The site on the Olee1-like protein of Betula pendula posed a problem of mixed chemistry. Built largely from loops, it set hydrophobic side chains among charged residues and exposed backbone groups, so a binder had to cover nonpolar surface without leaving polar atoms buried and unpaired.

The target sequence: ESRFFVEGKVYCDNCRTQFVTKLSTYMKGAKVSLECRNREGGTLIYSSDSETDKSGTYRIPVDGDHEEEICEIALKKSSDPDCSEVSKDPFLKKSARISLTKNNGISTPVRLANPLGFMKKKPLPECAKALRELGMNPDDVIQ

The starting binder, a nanobody: DVQLVESGGGLVQPGGSLRLSCAASGFTFSNYLMSWFRQAPGKEREFIGAIIGDGGNTYYADSEKGRFTISRDNSKNTLYLQMNSLRPEDTAVYYCAALDAYTPDYELQKYYWGQGTLVTVSS

The two are predicted to dock like this:
């Protein structure tokens, strides 16, 4: 009898880089869903909704072992209309995957999901400087 | 401890190809934005490109588009740089760098650097 707890954070991607920067802000009240689908037809097998707290954190209790499924955290609704775009990059979809099985070498029931971000409508003016401090050209990383 | 070890540098003729590797340890590799930089003699360190996640988000400096390909294998904790059509001006020490892309403590975000691997492009 397996029981897991999925924990993760939702942030506003203020620089539209699709990764966390020092200008990112965690979002209270963002809605997410854990969705587990079978591998062949993509049929939804398990679903559970949650909402982030004041620190931008959600926690989802999950029953059962989902070894034969692909489980992902989906961003459902932003709490900030100026920061509500969800990336369509298929590789970011893979980063939202989470393994919910005892057969993956992870012994604890708490499964930490990668932080997920809604994108700001327009990058903040400060973003260029912040990215240059990391050695990056802003034109190469801001989308 | 975070460790990044570059390898695969060496002498190569102009027009040739070379593949660099960066072996990583001491952190959850998939959470890190992995980057390549280079520093030619007498020049400032130059960003080449970066890759995040399982390889979907790649970012390249404009000057290197089309010749260089960044990839990663998260099952081997290894970052790669495939360099094609090499020119003498690509001669540099190539550095692997890591940045925690998903840190909950984003104010402490910083680069970790490898020691570098030398690439020489010469006849």
């Amino acid at each position: 009898e397996s029981r897991f707890f999925v924990e993760g954070k939702v942030y506003c991607d203020n620089c539209r880089t699709q990764f966390v920067t020092k200008l990112s802000t965690y979002m209270k009240g963002a809605k997410v869903s854990l969705e587990c689908r079978n591998r062949e037809g993509g049929t939804l097998i398990y679903s559970s909704d949650s909402e982030t707290d004041k620190s931008g954190t959600y926690r989802i209790p999950v029953d059962g072992d989902h070894e034969e499924e692909i489980c992902e955290i989906a961003l459902k609704k932003s709490s900030d209309p100026d920061c509500s775009e969800v990336s369509k990059d298929p590789f970011l979809k893979k980063s939202a995957r989470i393994s919910l099985t005892k057969n993956n070498g992870i012994s604890t029931p708490v499964r930490l999901a990668n932080p997920l971000g809604f994108m700001k409508k327009k990058p903040l003016p400060e973003c260029a400087k912040a990215l240059r401090e990391l050695g990056m050209n802003p034109d190469d990383v801001i989308q | 401890d975070v460790q990044l070890v570059e390898s695969g540098g060496g002498l190569v003729q102009p027009g040739g190809s070379l593949r660099l590797s960066c072996a990583a340890s001491g952190f959850t590799f998939s959470n890190y934005l992995m980057s390549w930089f280079r520093q030619a003699p007498g020049k400032e360190r130059e960003f080449i490109g970066a890759i995040i996640g399982d390889g979907g988000n790649t970012y390249y400096a404009d000057s290197e588009k089309g010749r260089f390909t960044i990839s990663r294998d998260n099952s081997k904790n290894t970052l790669y740089l495939q360099m094609n059509s090499l020119r003498p001006e690509d001669t540099a020490v190539y550095y692997c760098a890591a940045l925690d892309a998903y840190t909950p403590d984003y104010e402490l975000q910083k680069y970790y650097w490898g020691q570098g691997t030398l690439v020489t492009v010469s006849s």

Residues are numbered sequentially along each chain, not by an antibody scheme. All structures were computed, and every verdict on binding was a prediction drawn from a modelled interface rather than a measurement. Each design was made from the running best, initially the starting nanobody, and its mutations were carried forward only where stated.

## Design 1: Y59->V

In the binder's CDR2, Y59 hydrogen-bonded to the backbone of target T17 and lay against F19, D140 and V141. The prediction for Y59->V was essentially unchanged binding. Valine kept target F19 and V141, and the pose shifted, bringing binder I52 against target P115. Such new contacts may have offset the lost bond.

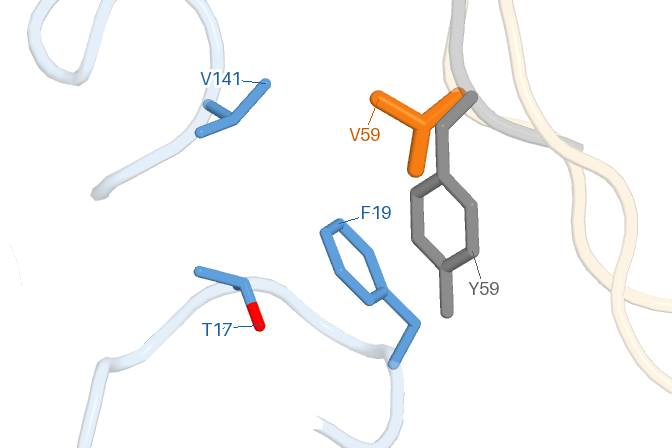
Y59->V, with the old side chain in gray overlaid on the new pose, the new one in orange, and target T17, F19 and V141 in blue. Each close-up shows one of several predicted models, with close polar atoms joined by dashes; the text counts only contacts that most of the models share.

## Design 2: Q109->P

Q109 in CDR3 hydrogen-bonded to the backbone of target V20. Placed in the running best, Q109->P seemed unfavorable to predicted binding. No reliable pose emerged, possibly because proline's constrained backbone distorted the loop.

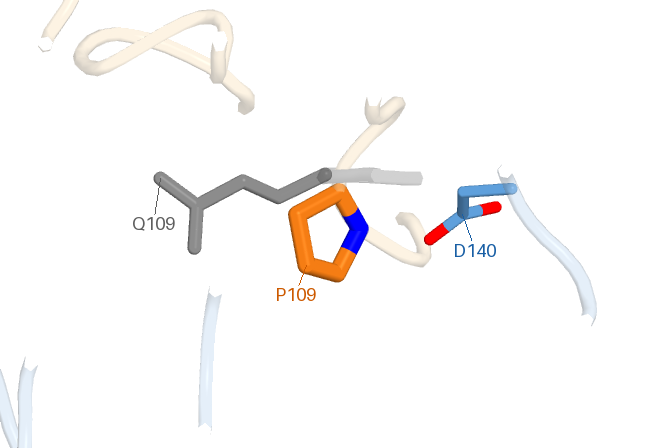
Q109->P and target D140, with the old binder overlaid on the new pose.

## Design 3: N31->H/D54->V/T103->Y

Binder N31 grazed target N114, binder D54 grazed target F91 and K94, and the backbone of binder T103 hydrogen-bonded to target Y26. Following the three mutations, the target was expected to be bound about as well as by the running best. H31 reached target L112, while V54 made little contact and Y103 lost the hydrogen bond. Gains and losses may have cancelled.

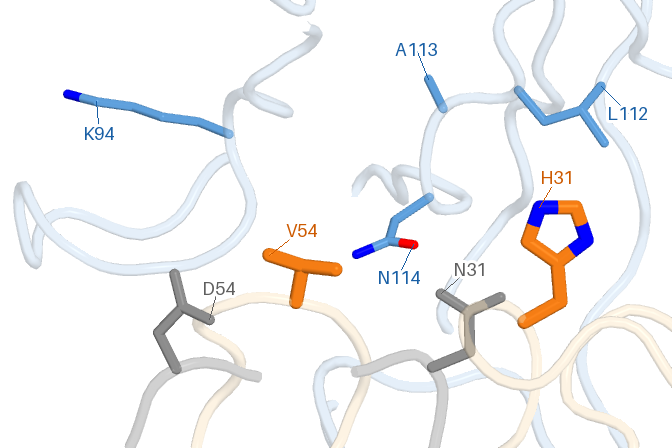
N31->H/D54->V with target K94, L112, A113 and N114.

## Design 4: L99->F

L99 in CDR3 lay just within reach of target L134 and M136. The computed call for L99->F was that binding probably fell. The complex could not be modelled with confidence, but a rigid aromatic ring may have needed more room than was available.

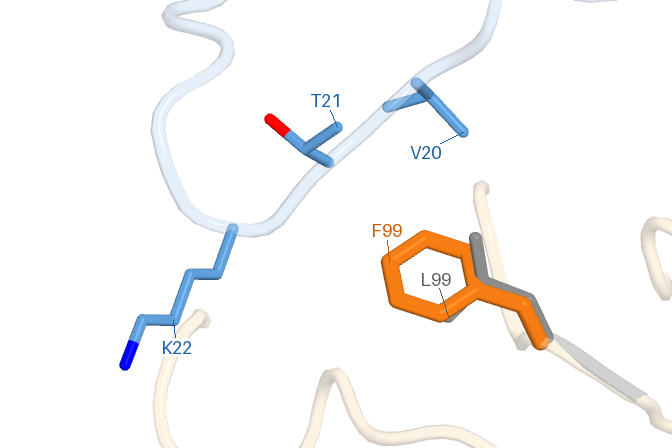
L99->F and target V20, T21 and K22, with the old binder overlaid on the new pose.

## Design 5: L99->W

The same leucine, lightly touching target L134 and M136, became tryptophan. In the model, L99->W appeared to harm binding. Again no dependable pose was found. Together, the two aromatic variants suggested that light contact did not imply space for a larger residue.

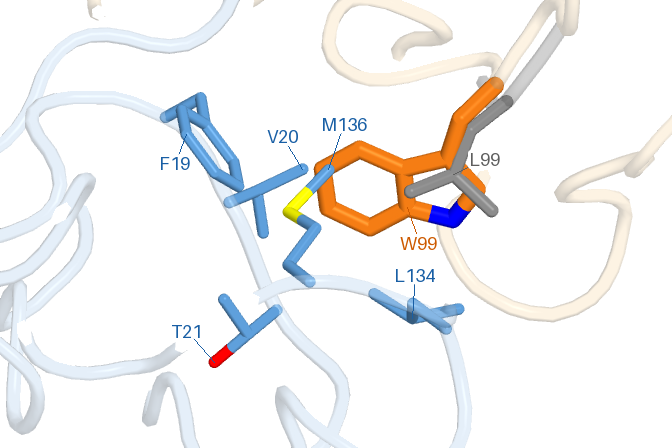
L99->W with target F19, V20, T21, L134 and M136.

## Design 6: G56->W/A101->I/P104->T

Binder G56 had no lasting contact, while the backbones of binder A101 and P104 hydrogen-bonded to the target's V20 backbone and Y26, respectively. After these mutations, predicted binding roughly matched the running best. W56 met target K93, I101 met target F19, and T104 met target K9. Both backbone bonds disappeared, perhaps balanced by this packing and a new salt bridge from binder D54 to target K93.

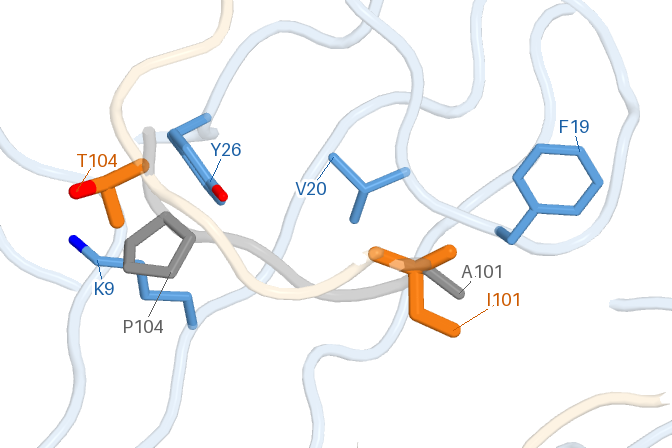
A101->I/P104->T with target K9, F19, V20 and Y26.

## Design 7: G56->D/N57->S/Q109->P

In the binder, G56 lacked a steady partner, N57 rested on target L92, and Q109 bonded to the backbone of target V20. For this combination, the prediction was weaker binding. The pose was uncertain. Proline had been unfavorable alone and was the likeliest cause, although the CDR2 mutations could have contributed.

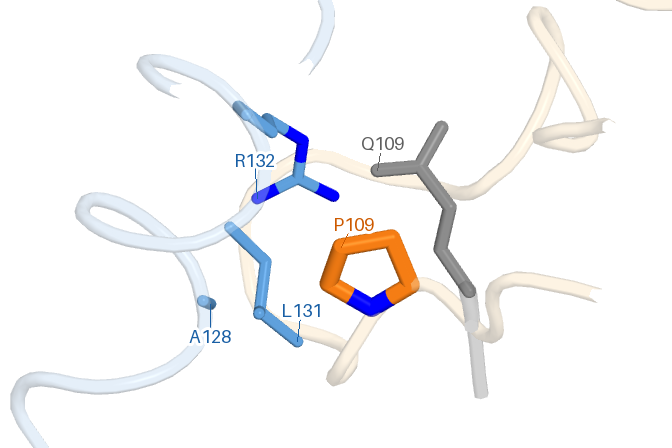
Q109->P and target A128, L131 and R132, with the old binder overlaid on the new pose.

## Design 8: Q109->M

Methionine replaced the binder glutamine that bonded to the backbone of target V20. Q109->M seemed inconsequential for predicted binding. The hydrogen bond vanished, but M109 lay along target V20 and T21. Packing could apparently stand in for that bond, which pointed to loop geometry as proline's difficulty.

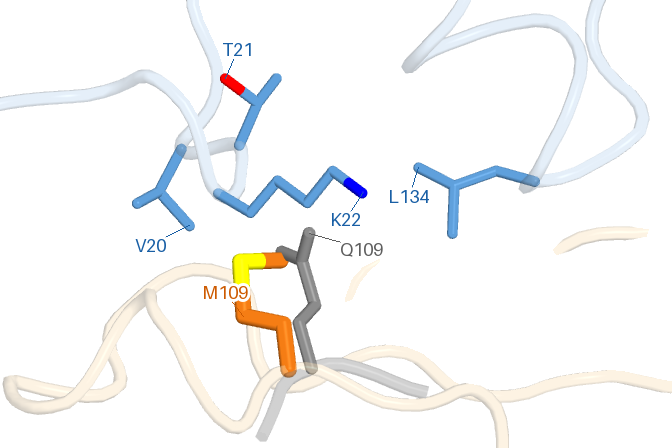
Q109->M with target V20, T21, K22 and L134.

## Design 9: N31->L

N31 in CDR1 only brushed target N114. Following N31->L, the target was predicted to be held about as well as before. Leucine found target L112, but the pose moved and binder I52 left target F19, so one hydrophobic contact may simply have been traded for others.

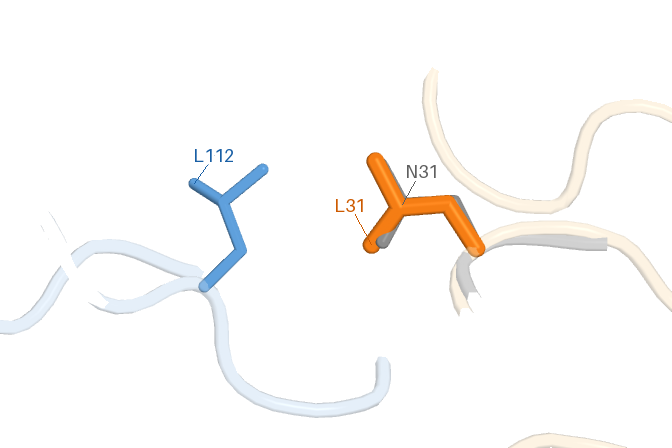
N31->L and target L112, with the old binder overlaid on the new pose.

## Design 10: T103->V

T103 in CDR3 hydrogen-bonded through its backbone to target Y26. The computed call for T103->V was stronger binding, and this became the running best. Valine kept the bond, while binder Y106 lost its packing against target Y26, so the contacts did not explain the gain. Exchanging a hydroxyl for a methyl preserved the branched shape and may have lowered the cost of shedding water.

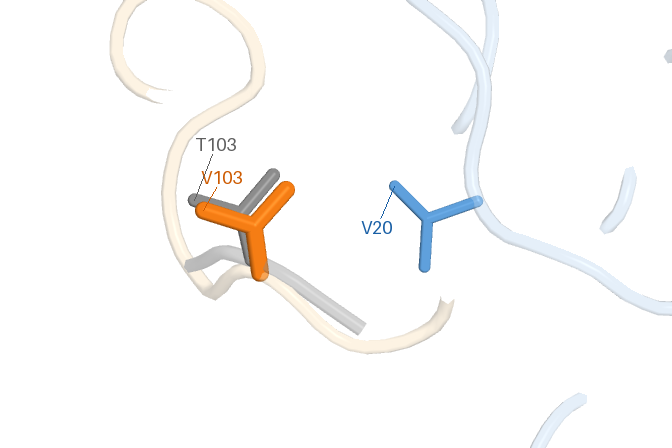
T103->V with target V20.

## Design 11: Y111->Q

Y111 in CDR3 leaned against target L134. Placed in the new running best, Y111->Q was probably unfavorable to modelled binding. Glutamine retained that contact and bonded to the L134 backbone. Elsewhere, however, binder Y59 lost target T17 and V141, and binder Y102 lost target P115, which may have outweighed the gains.

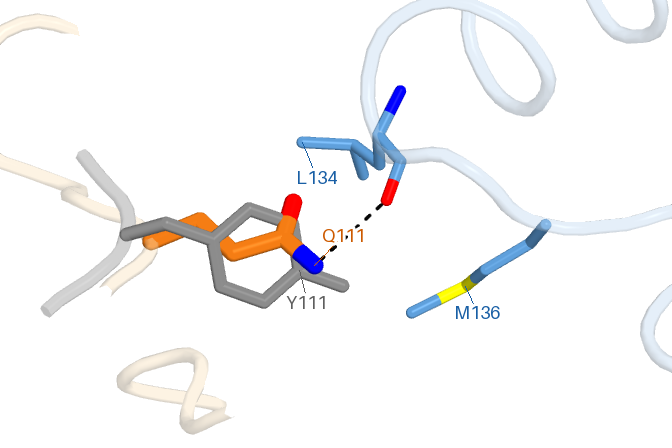
Y111->Q with target L134 and M136.

## Design 12: L33->D

L33 in CDR1 had nestled against target F19 and M136 in the starting complex. Following L33->D, the target was expected to be bound far worse than by the running best. No trustworthy pose remained. The likely reason was the cost of burying a carboxylate against two nonpolar side chains.

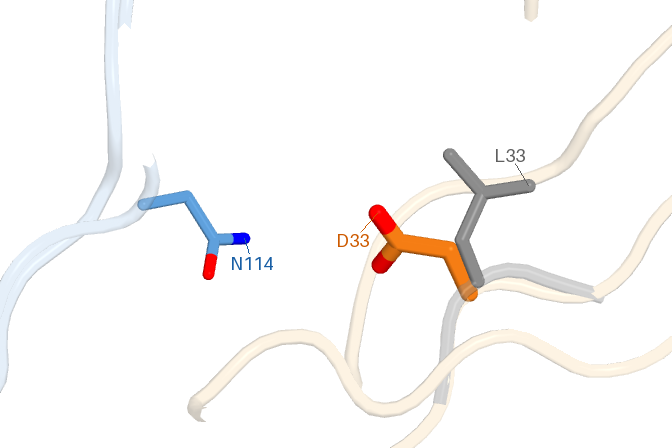
L33->D and target N114, with the old binder overlaid on the new pose.

## Design 13: I52->R/N57->S/V103->S

Binder I52 and N57 touched target F19 and L92, respectively, and the V103 backbone bonded to target Y26. The prediction for these mutations was little change in binding. R52 bonded to the backbone of target Q18 and lay across F19 and L92, while S57 bonded to target D89. S103 lost its hydrogen bond, so gains in CDR2 may have masked a loss in CDR3.

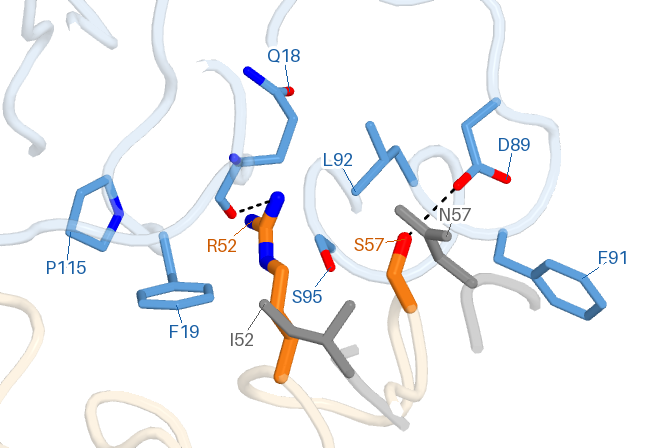
I52->R/N57->S with target Q18, F19, D89 and L92.

## Design 14: Q109->Y

Binder Q109, still bonded to the backbone of target V20, became tyrosine. The mutation appeared neutral for computed binding. Y109 kept a bond to that backbone and contacted target V20, T21 and L134. Binder Y102 and Y106 lost target N114 and K22, respectively, possibly the price of accommodating the ring.

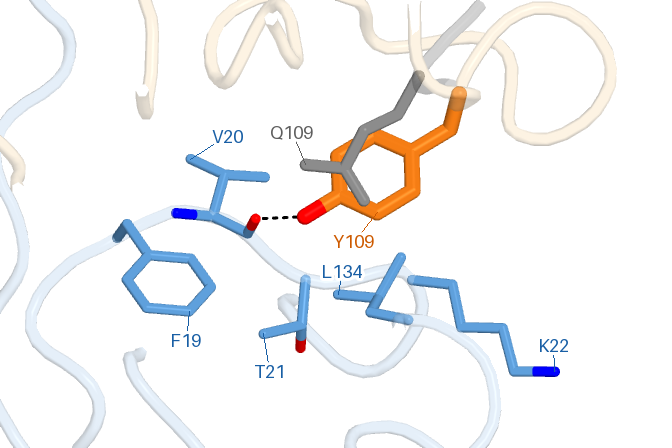
Q109->Y with target F19, V20, T21, K22 and L134.

## Design 15: Y102->Q

Y102 in CDR3 covered target N114 and P115. After Y102->Q, predicted binding stayed about level with the running best. Glutamine kept target P115 and hydrogen-bonded to the backbone of target A113, suggesting that a polar contact could replace some aromatic packing here.

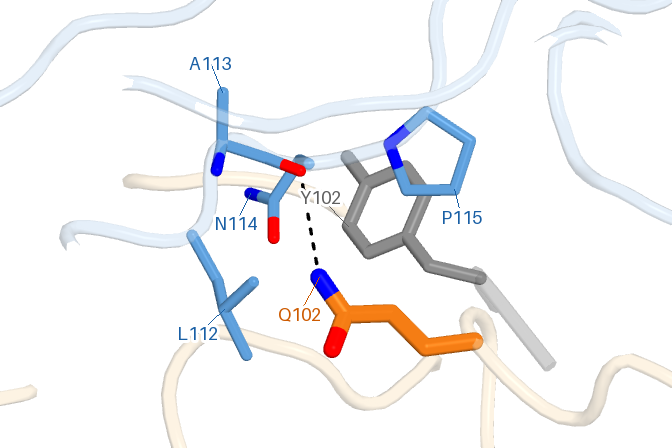
Y102->Q and target L112, A113, N114 and P115, with the old binder overlaid on the new pose.

## Design 16: Y111->R

Arginine replaced binder Y111, which sat against target L134. The modelled verdict on Y111->R was that binding held steady. Like glutamine, arginine touched L134 and bonded to its backbone, but this time binder Y59 and Y102 kept their contacts, which may explain the difference.

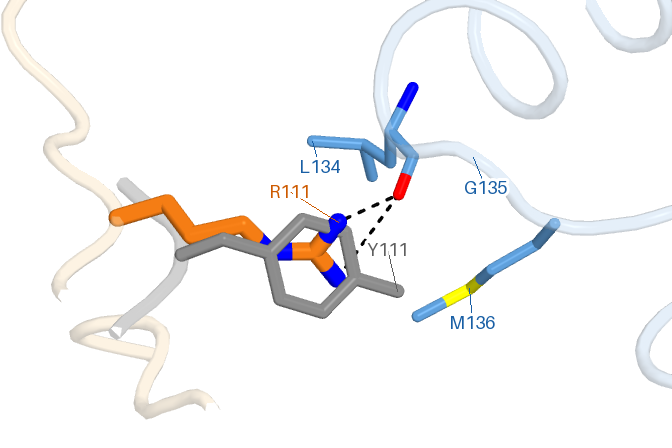
Y111->R with target L134, G135 and M136.

## Design 17: I52->V

I52 in CDR2 rested on target F19. Shortening it to valine seemed to matter little for predicted binding. V52 only skimmed target T17, Q18 and F19. In the shifted pose, binder N31 bonded to target K93 and binder D54 met target F91 and L92, perhaps in compensation.

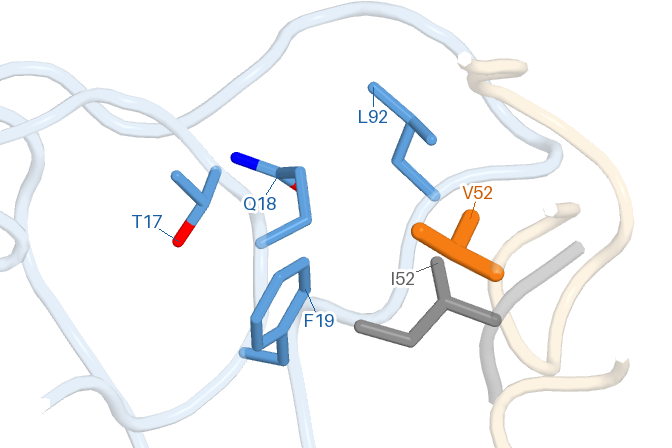
I52->V with target T17, Q18, F19 and L92.

## Design 18: N57->L/P104->F/Y106->F

Binder N57 touched target L92, binder P104 touched target K9 and bonded through its backbone to Y26, and binder Y106 lay against target T21 and K22. Following these mutations, the target was predicted to be bound better than by the running best, and all three were carried forward.

L57 contacted target Q18 and D89, F104 spread across target Y11, V20, Y26 and P115, and F106 met target V20 and K22. Greater burial of nonpolar surface was a plausible reason, although no mutation was tested alone.

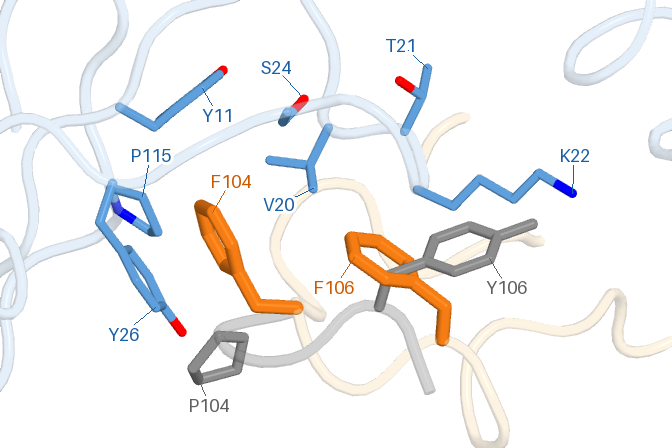
P104->F/Y106->F with target Y11, V20, K22, Y26 and P115.

## Design 19: Y111->Q

In the updated running best, binder Y111 both touched target L134 and hydrogen-bonded to its backbone. The computed call for Y111->Q was improved binding, and the mutation was kept. Glutamine preserved both interactions, while binder F47, L99 and F106 gained contacts with target D140, F19 and Y11, respectively. The losses seen in design 11 did not recur, so the smaller side chain may have let this altered interface settle more closely.

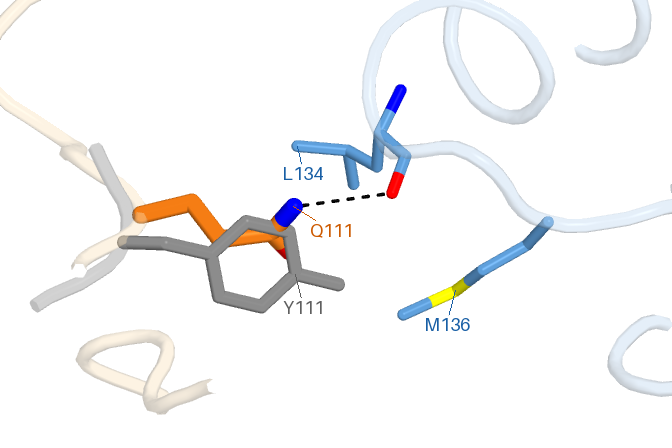
Y111->Q with target L134 and M136.

## What the predictions favored

Design 19 was the best overall. It carried N57->L/T103->V/P104->F/Y106->F/Y111->Q and was predicted to bind far better than the starting nanobody, with a confidently modelled interface.

Its sequence: DVQLVESGGGLVQPGGSLRLSCAASGFTFSNYLMSWFRQAPGKEREFIGAIIGDGGLTYYADSEKGRFTISRDNSKNTLYLQMNSLRPEDTAVYYCAALDAYVFDFELQKQYWGQGTLVTVSS

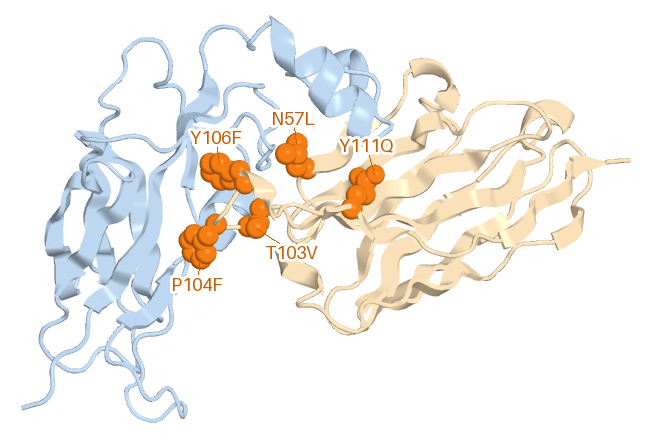
The final complex, with the target in pale blue, the binder in pale orange and the mutated side chains as orange spheres.

The predictions favored hydrophobic cover combined with hydrogen bonds to the target's backbone. Binder L33, Y59 and L99 surrounded target F19, while framework F37 and F47 covered target G135, M136, D140 and V141. Binder Y59, Q109 and Q111 bonded to the backbones of target T17, V20 and L134, respectively, although the first two bonds could be exchanged for other contacts.

In CDR3, the models preferred valine to threonine at 103. They also favored phenylalanines at 104 and 106, facing the target's Y11, V20, Y26 and P115, as a set with leucine at 57 in CDR2. Glutamine at 111 was favored only once that set was present. Binder positions 31, 52, 59, 102 and 109 accepted other side chains without a predicted gain, even when new contacts formed.

The predictions argued against proline at binder position 109, against tryptophan and probably phenylalanine at 99, and most strongly against aspartate at 33, where the target's F19 was better served by a nonpolar neighbor.